The target is an HTH arsR-type domain-containing protein from the Parcubacteria group.

Target sequence: MSKHWVNIFKALGNINRIKIITMLVSGKSMTVTEISQEIKVSLKSTSRHLFILKNMELLESEGKNGHVFYSINKNAPVDFKQAIKLFC

Starting binder sequence: SEPLPGESPAAFAARLAREYRRYAKLLIEYFELVAERLGPEAQRLVAQLAEAMENGDPRRFKRVMRRYAKFLEEYLDDEEQDRLFDRYVEENQ

The two are predicted to dock like this:
């Protein structure tokens, strides 16, 4: 199994990561606090999910005015974008 | 994922589609294993997920997946989802 497809498979293996991707596919960017409040998961767990998704290159982050914003990586692999269409 | 040397755009697309179907099948098999513990309604929903994926019907897949996700979340908390899924991935590598 290629590392790329393992990453896609892992991203889809937790309902909360699917919720995060669903919120961000519209093109918005959100802080960890905003995401935590929306999916109703602790800041610690939310940060872990965002780290996982960013390490997989599915999300990107940007520091702005003392806050870190997360969004869909505009250079995310096309096959990831195809796979998430089933959930988002 | 990138085209192999000498691979045409059409051949690349076909290979990606085959890889996608392989992993989608593994994901559905995972959902089936979880559903065995959730009862007949969850099992029926996963069968519908499998049908929607086979037929290329993403709107039906999303609708059924939302219902199945409620069962899964009642059974497995956030950390348990990752522990169980990671074990499944390790056993199937």
């Amino acid at each position: 199994m290629s590392k790329h497809w393992v990453n896609i498979f892992k991203a889809l293996g937790n309902i909360n990561r699917i919720k995060i991707i669903t919120m961000l596919v519209s093109g918005k960017s959100m802080t960890v606090t905003e995401i935590s409040q929306e999916i109703k998961v602790s800041l610690k767990s939310t940060s872990r999910h965002l780290f996982i998704l960013k390490n997989m290159e599915l999300l990107e982050s940007e520091g702005k005015n003392g806050h870190v914003f997360y969004s869909i990586n505009k250079n995310a692999p096309v096959d990831f974008k195809q796979a998430i269409k089933l959930f988002c | 994922s990138e085209p192999l040397p000498g691979e045409s755009p059409a051949a690349f697309a076909a290979r990606l589609a085959r890889e996608y179907r392989r992993y989608a099948k593994l994901l559905i098999e995972y959902f089936e294993l979880v559903a065995e513990r959730l009862g007949p309604e969850a099992q029926r929903l996963v069968a519908q997920l499998a049908e929607a994926m086979e037929n290329g019907d993403p709107r039906r897949f999303k609708r059924v997946m939302r219902r199945y996700a409620k069962f899964l979340e009642e059974y497995l908390d956030d950390e348990e989802q990752d522990r169980l899924f990671d074990r499944y991935v390790e056993e199937n590598q």

All structures and binding outcomes here are computed predictions, and none has been checked by experiment.

## Trial 1: Y23→Q

Y23, in binder helix 1, rests against target M1 and W5 and hydrogen-bonds to the backbone of target S2. Once Y23→Q is introduced, the predicted interaction weakens.

Glutamine touches target W5 and F9 but no longer reaches M1 or S2, and binder V89 loses target F9. A slim polar side chain probably covers this surface less well than an aromatic ring. The starting design remains the reference, the best design so far.

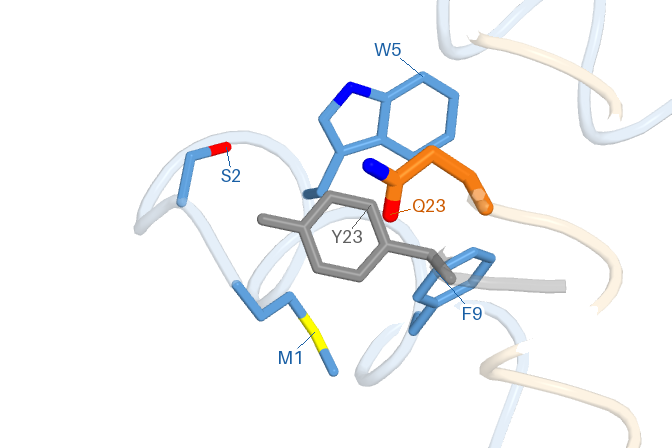
Y23→Q, with the old side chain in gray, the new one in orange, and target M1, S2, W5 and F9 in blue. In every panel, a dashed line is a polar contact in that particular model; only those that persist from model to model count as bonds in the text.

## Trial 2: Y23→V/L27→Y

This trial changes binder Y23 together with L27, which lies one turn along against target F9 and F87. The predicted affinity of the Y23→V/L27→Y variant, set against the reference, comes out about even.

V23 keeps only target W5. Y27 spreads across target F9, L12, L86 and F87 and hydrogen-bonds to the backbone of I8 and F9. The new ring may compensate for the lost one, though neither mutation is tested alone. The pair is not kept.

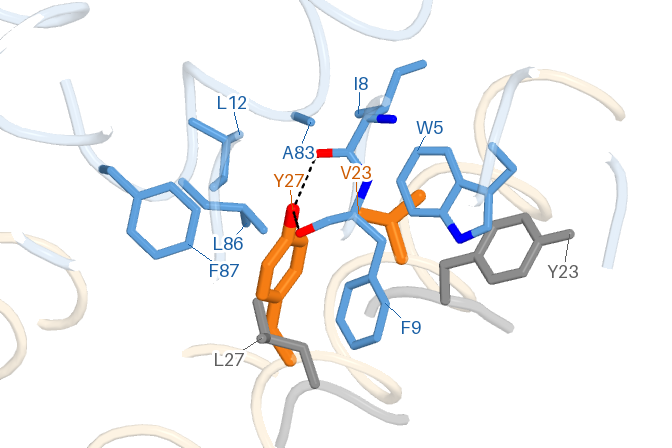
Y23→V/L27→Y with target W5, I8, F9, L12, A83, L86 and F87.

## Trial 3: D86→E/V89→M

In binder helix 4, D86 grazes target K10 and V89 lies against target F9. The expected effect of D86→E/V89→M on affinity is negligible.

E86 finds no lasting partner, and M89 only brushes target V6. Neither original contact seems essential, and the reference stays.

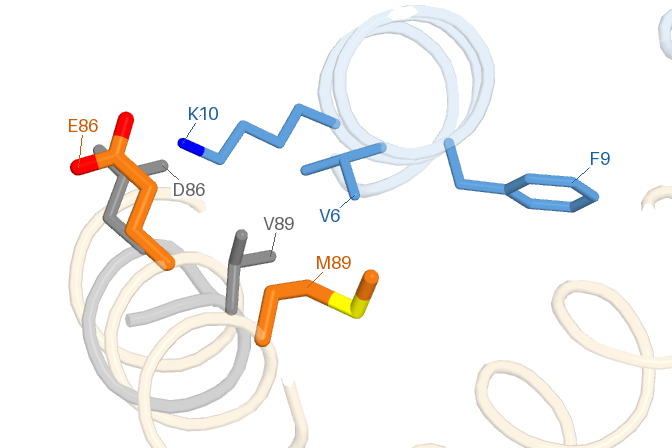
D86→E/V89→M with target V6, F9 and K10.

## Trial 4: F61→I

F61, in binder helix 3, sits against target L86 and F87. With F61→I in place, the modelled interaction weakens.

Isoleucine touches the same residues. Elsewhere, binder M53 gains target F87 and binder E73 loses target I15. These contacts do not clearly explain the decline, but the smaller, branched side chain may fill the hydrophobic space less snugly. F61 is retained.

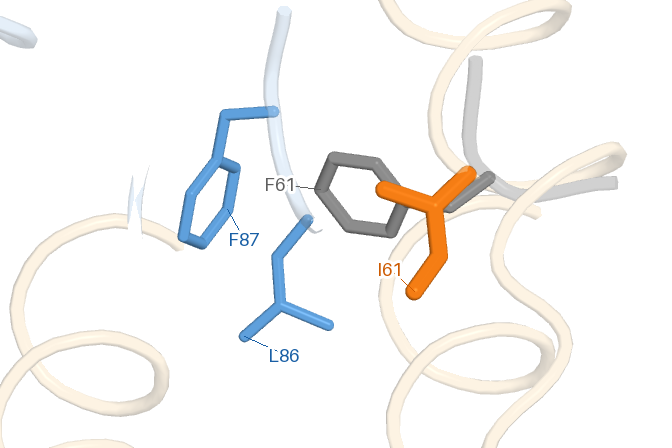
F61→I beside target L86 and F87.

## Trial 5: S1→G/K62→V

Binder S1, in a loop, skims target H4 and D79. Binder K62, in helix 3, lies along target F87 and C88 and hydrogen-bonds to the C88 backbone. Set against the reference, S1→G/K62→V comes out far behind in predicted affinity.

G1 still skims target D79. V62 meets target T22 instead of lysine's partners, and binder F61 loses target L86. Valine lacks lysine's reach and its amino group, a plausible cause, although the trial cannot separate the mutations. Both are dropped.

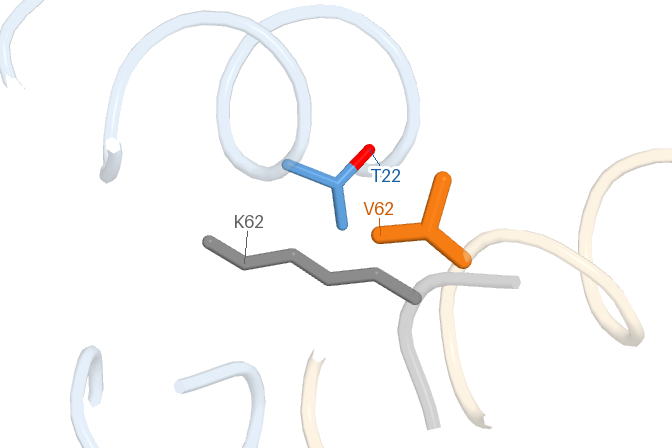
K62→V near target T22, with the old binder laid onto the new pose.

## Trial 6: Y20→Q/E73→V

Y20, in binder helix 1, contacts target W5, A83 and L86. E73, in binder helix 3, touches target I15 and forms a salt bridge with target K19. No appreciable effect on affinity is expected from Y20→Q/E73→V.

Q20 touches target W5 and Q82 and hydrogen-bonds to the Q82 backbone, while V73 has no stable contact. Binder D78 gains a salt bridge with target R48. Gains may offset losses, or the lost contacts may matter little. The reference is unchanged.

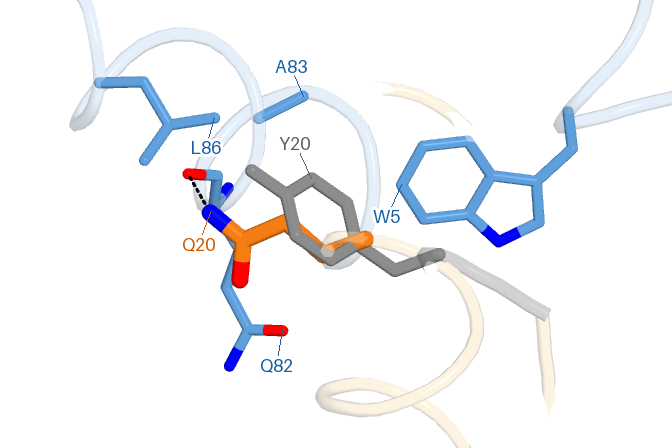
Y20→Q with target W5, Q82, A83 and L86.

## Trial 7: Y20→F

This mutation removes only the hydroxyl from binder Y20, leaving the ring that meets target W5, A83 and L86. Once Y20→F is introduced, the predicted interaction persists essentially unaltered.

Phenylalanine keeps those partners and adds target Q82, which suggests that the hydroxyl is dispensable. The reference keeps its tyrosine.

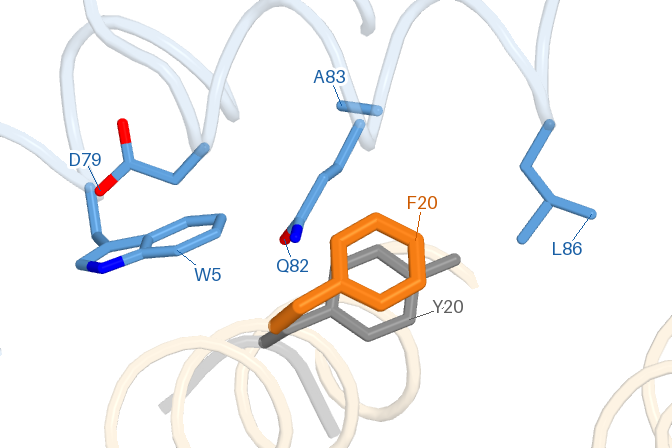
Y20→F with target W5, D79, Q82, A83 and L86.

## Trial 8: Q81→L

Q81, in binder helix 4, nestles against target N14 and I15, where a loop enters a helix, and hydrogen-bonds to the I15 backbone. The computed affinity of the Q81→L variant falls far behind that of the reference.

Leucine only grazes target N14, and binder D78 loses its backbone hydrogen bond to that residue. A branched, nonpolar side chain probably cannot reproduce glutamine's close fit against this polar stretch. The mutation is discarded.

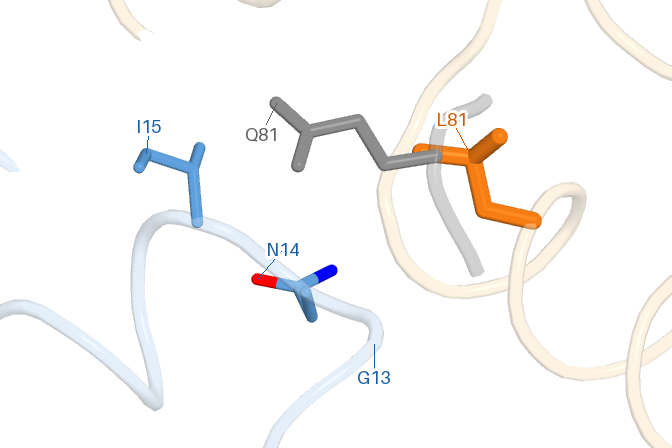
Q81→L with target G13, N14 and I15.

## Trial 9: Q81→S

Serine puts a short polar side chain where binder Q81 meets target N14 and I15. The predicted effect of Q81→S on affinity is strongly detrimental.

S81 makes only glancing contact with target G13 and N14, and the hydrogen bond to I15 is gone. Polarity apparently does not suffice without the length to cross the gap. The reference stands.

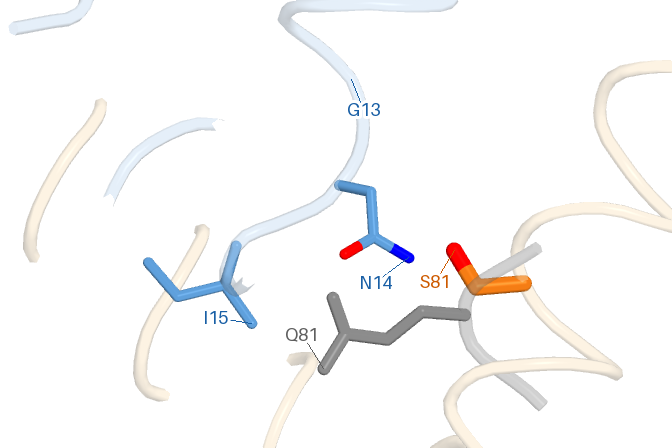
Q81→S with target G13, N14 and I15.

## Trial 10: Q81→E

Glutamate matches the shape of binder Q81 but presents a negative charge to target N14 and I15. Once Q81→E is introduced, the modelled interaction weakens sharply.

E81 still touches target N14 and is modelled with a hydrogen bond to the I15 backbone, but neither it nor binder E73 lies against I15 any longer. That bond alone therefore seems insufficient. Every replacement tried loses the close fit to I15, suggesting that the site needs both glutamine's length and its neutral amide. Q81 stays.

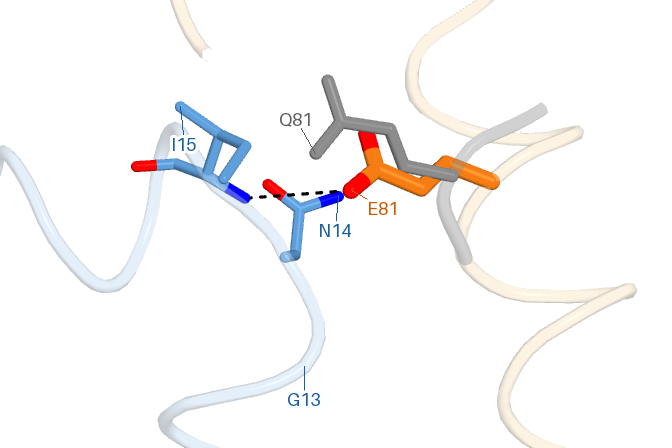
Q81→E with target G13, N14 and I15.

## Trial 11: E19→I

E19, in binder helix 1, touches target W5 and hydrogen-bonds to it. Set against the reference, the E19→I variant comes out far ahead in predicted affinity.

I19 lies against target D79 and Q82 instead. Binder S1 gains target V78, and binder L16 gains target Q82. Binder Y20 trades target W5 and A83 for K85, while binder F61 loses target F87. Removing a negative charge near target D79 may let helix 1 settle along that target helix, with isoleucine supplying nonpolar surface. This variant becomes the reference.

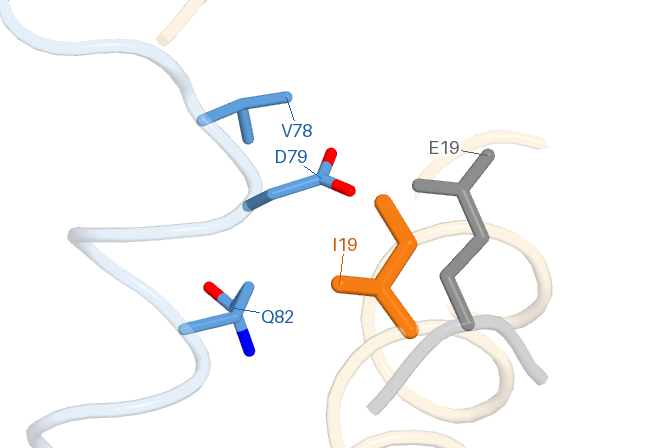
E19→I with target V78, D79 and Q82, the old binder laid onto the new pose.

## Trial 12: F31→Y/M65→H

F31, in binder helix 1, has no persistent target contact, and M65, in binder helix 3, touches target F87. The expected effect of F31→Y/M65→H on affinity is beneficial.

H65 keeps target F87 and adds I18, while Y31 just reaches target I15 and I18. Together they may cover this hydrophobic patch more fully, though neither can be credited alone. Both join E19→I in the new reference.

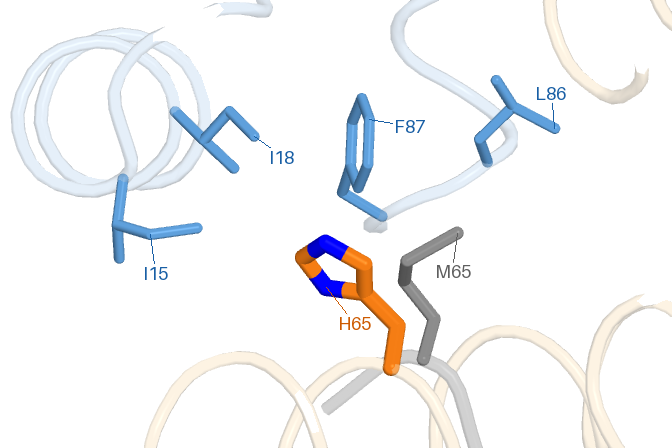
M65→H with target I15, I18, L86 and F87.

## Trial 13: L26→F

In the current reference, L26 of binder helix 1 rests on target W5 and F9. With L26→F introduced, the predicted interaction weakens.

F26 touches target M1 instead, and the binder shifts. Binder I19 loses target D79 and Q82, and binder L16 also loses Q82. The larger ring probably does not fit leucine's space and displaces the helix. L26 is retained.

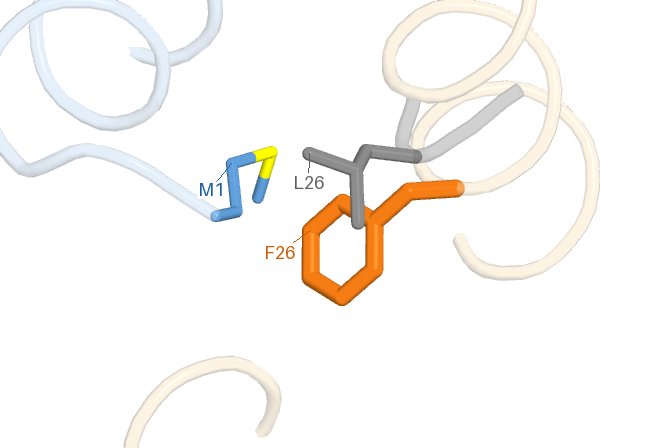
L26→F near target M1, with the old binder laid onto the new pose.

## Trial 14: Y23→Q

Binder Y23 now has different surroundings from those in trial 1: it contacts target W5, I8, D79 and A83 and hydrogen-bonds to D79. The computed affinity of the Y23→Q variant comes out behind that of the reference.

Q23 keeps only target W5. Binder I19 also loses target Q82, and binder Y20 loses target K85. Tyrosine appears to bridge two target helices here, and in both settings glutamine seems to lack the necessary bulk. The mutation is dropped.

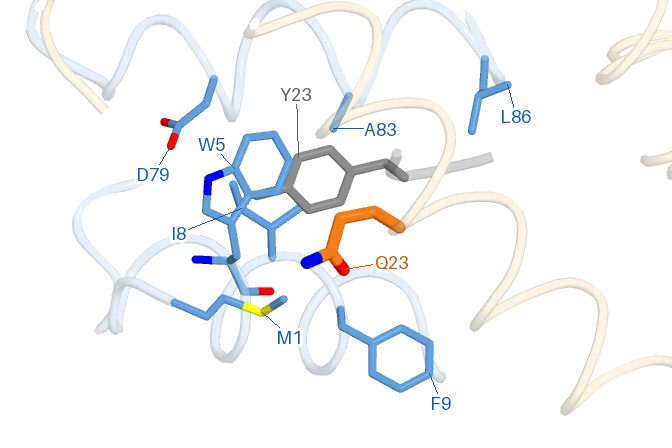
Y23→Q with target M1, W5, I8, F9, D79, A83 and L86.

## Trial 15: A17→R/A69→L

A17, in binder helix 1, makes no lasting target contact, whereas A69, in binder helix 3, sits against target I15. The predicted effect of A17→R/A69→L on affinity is detrimental.

R17 finds no partner, and L69 reaches target G13, N14 and I15. The binder shifts, costing its I19 the contact with target D79, its Y23 the hydrogen bond to D79, and its Y20 the contact with target K85. Leucine may act as a wedge, gaining local contacts at the expense of distant ones, but a role for arginine cannot be excluded. Neither is kept.

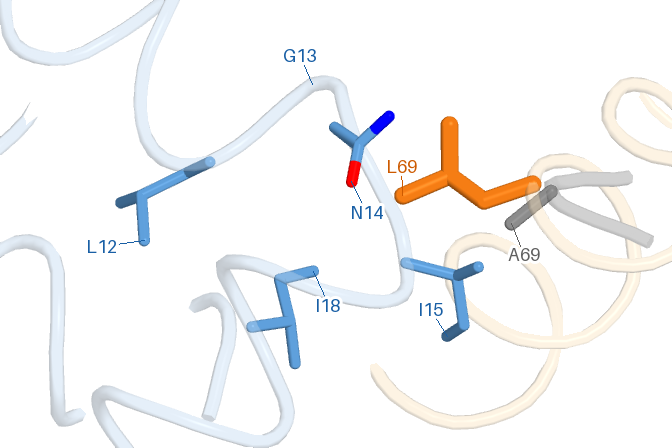
A69→L with target L12, G13, N14, I15 and I18, the old binder laid onto the new pose.

## Trial 16: A13→E

A13 lies in binder helix 1, clear of the target. Once A13→E is introduced, the modelled interaction stays much the same.

Glutamate also makes no stable contact, so its charge is probably too distant to matter. The reference is unchanged.

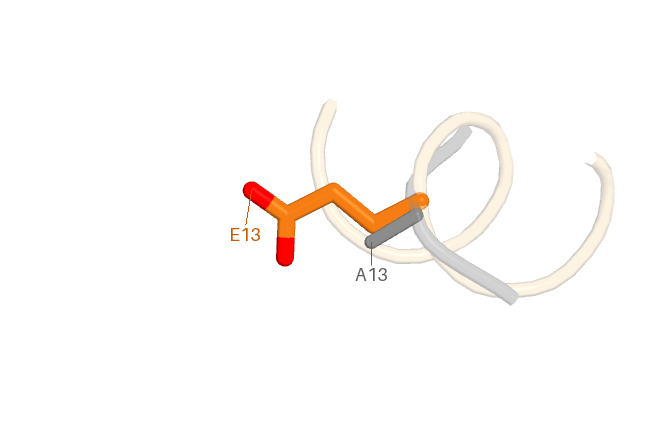
A13→E, with no target residue close enough to be drawn.

## Trial 17: D86→A

In this reference, D86 of binder helix 4 forms a salt bridge with target K10. The predicted affinity of the D86→A variant comes out about level with the reference.

Alanine loses the bridge and gains nothing in its place. Such an ion pair may contribute little because water can satisfy both charges nearly as well. The mutation is not carried forward.

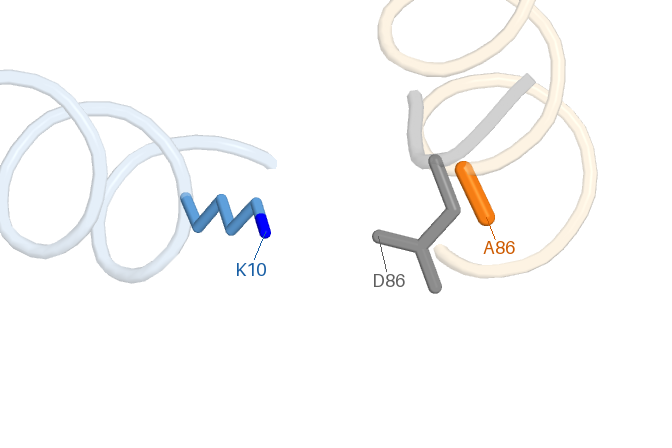
D86→A beside target K10.

## What the predictions favor

The best design overall is E19→I/F31→Y/M65→H, whose predicted binding is far better than that of the starting design.

Final binder sequence: SEPLPGESPAAFAARLARIYRRYAKLLIEYYELVAERLGPEAQRLVAQLAEAMENGDPRRFKRVHRRYAKFLEEYLDDEEQDRLFDRYVEENQ

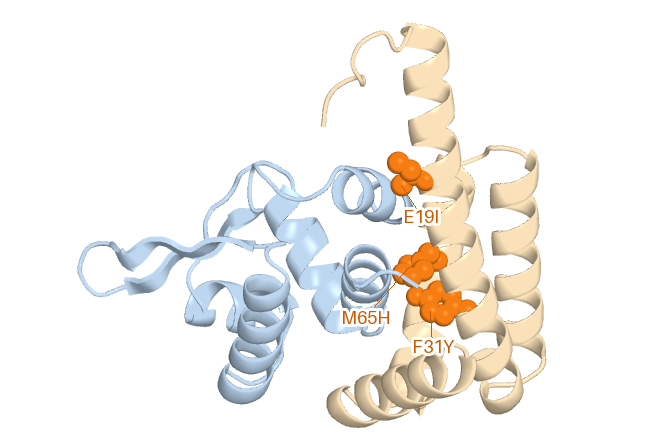
The final complex, with the target in pale blue, the binder in pale orange, and side chains that differ from the start as orange spheres.

In binder helix 1, the predictions favor nonpolar isoleucine over glutamate at position 19, facing target D79 and Q82. They favor tyrosine over glutamine at 23, between target W5 and D79, and leucine over a bulkier ring at 26, against target W5 and F9. Valine at 23 is tolerated when paired with tyrosine at 27.

In binder helix 3, they favor an aromatic residue at 61 beside target L86, and H65 together with helix 1's Y31 near target I18. Paired mutations suggest, less firmly, keeping a long lysine at 62 for target F87 and C88, and a small residue at 69 against target I15.

In binder helix 4, the clearest preference is glutamine at 81, against target N14 and I15. Nearby, binder D78 and D82 form a polar network with target N14, N16, R17, R48 and H49, while binder F85 and Y88 cover target F9, though no trial tests these four positions. Binder positions 13, 20, 73, 86 and 89 tolerate the changes tried without improving.

Above all, the predictions argue against a shorter, nonpolar or acidic substitute for binder Q81, against removing the ring at 23 or 61 without compensation, and against added bulk that shifts helix 1 off its contacts around target D79.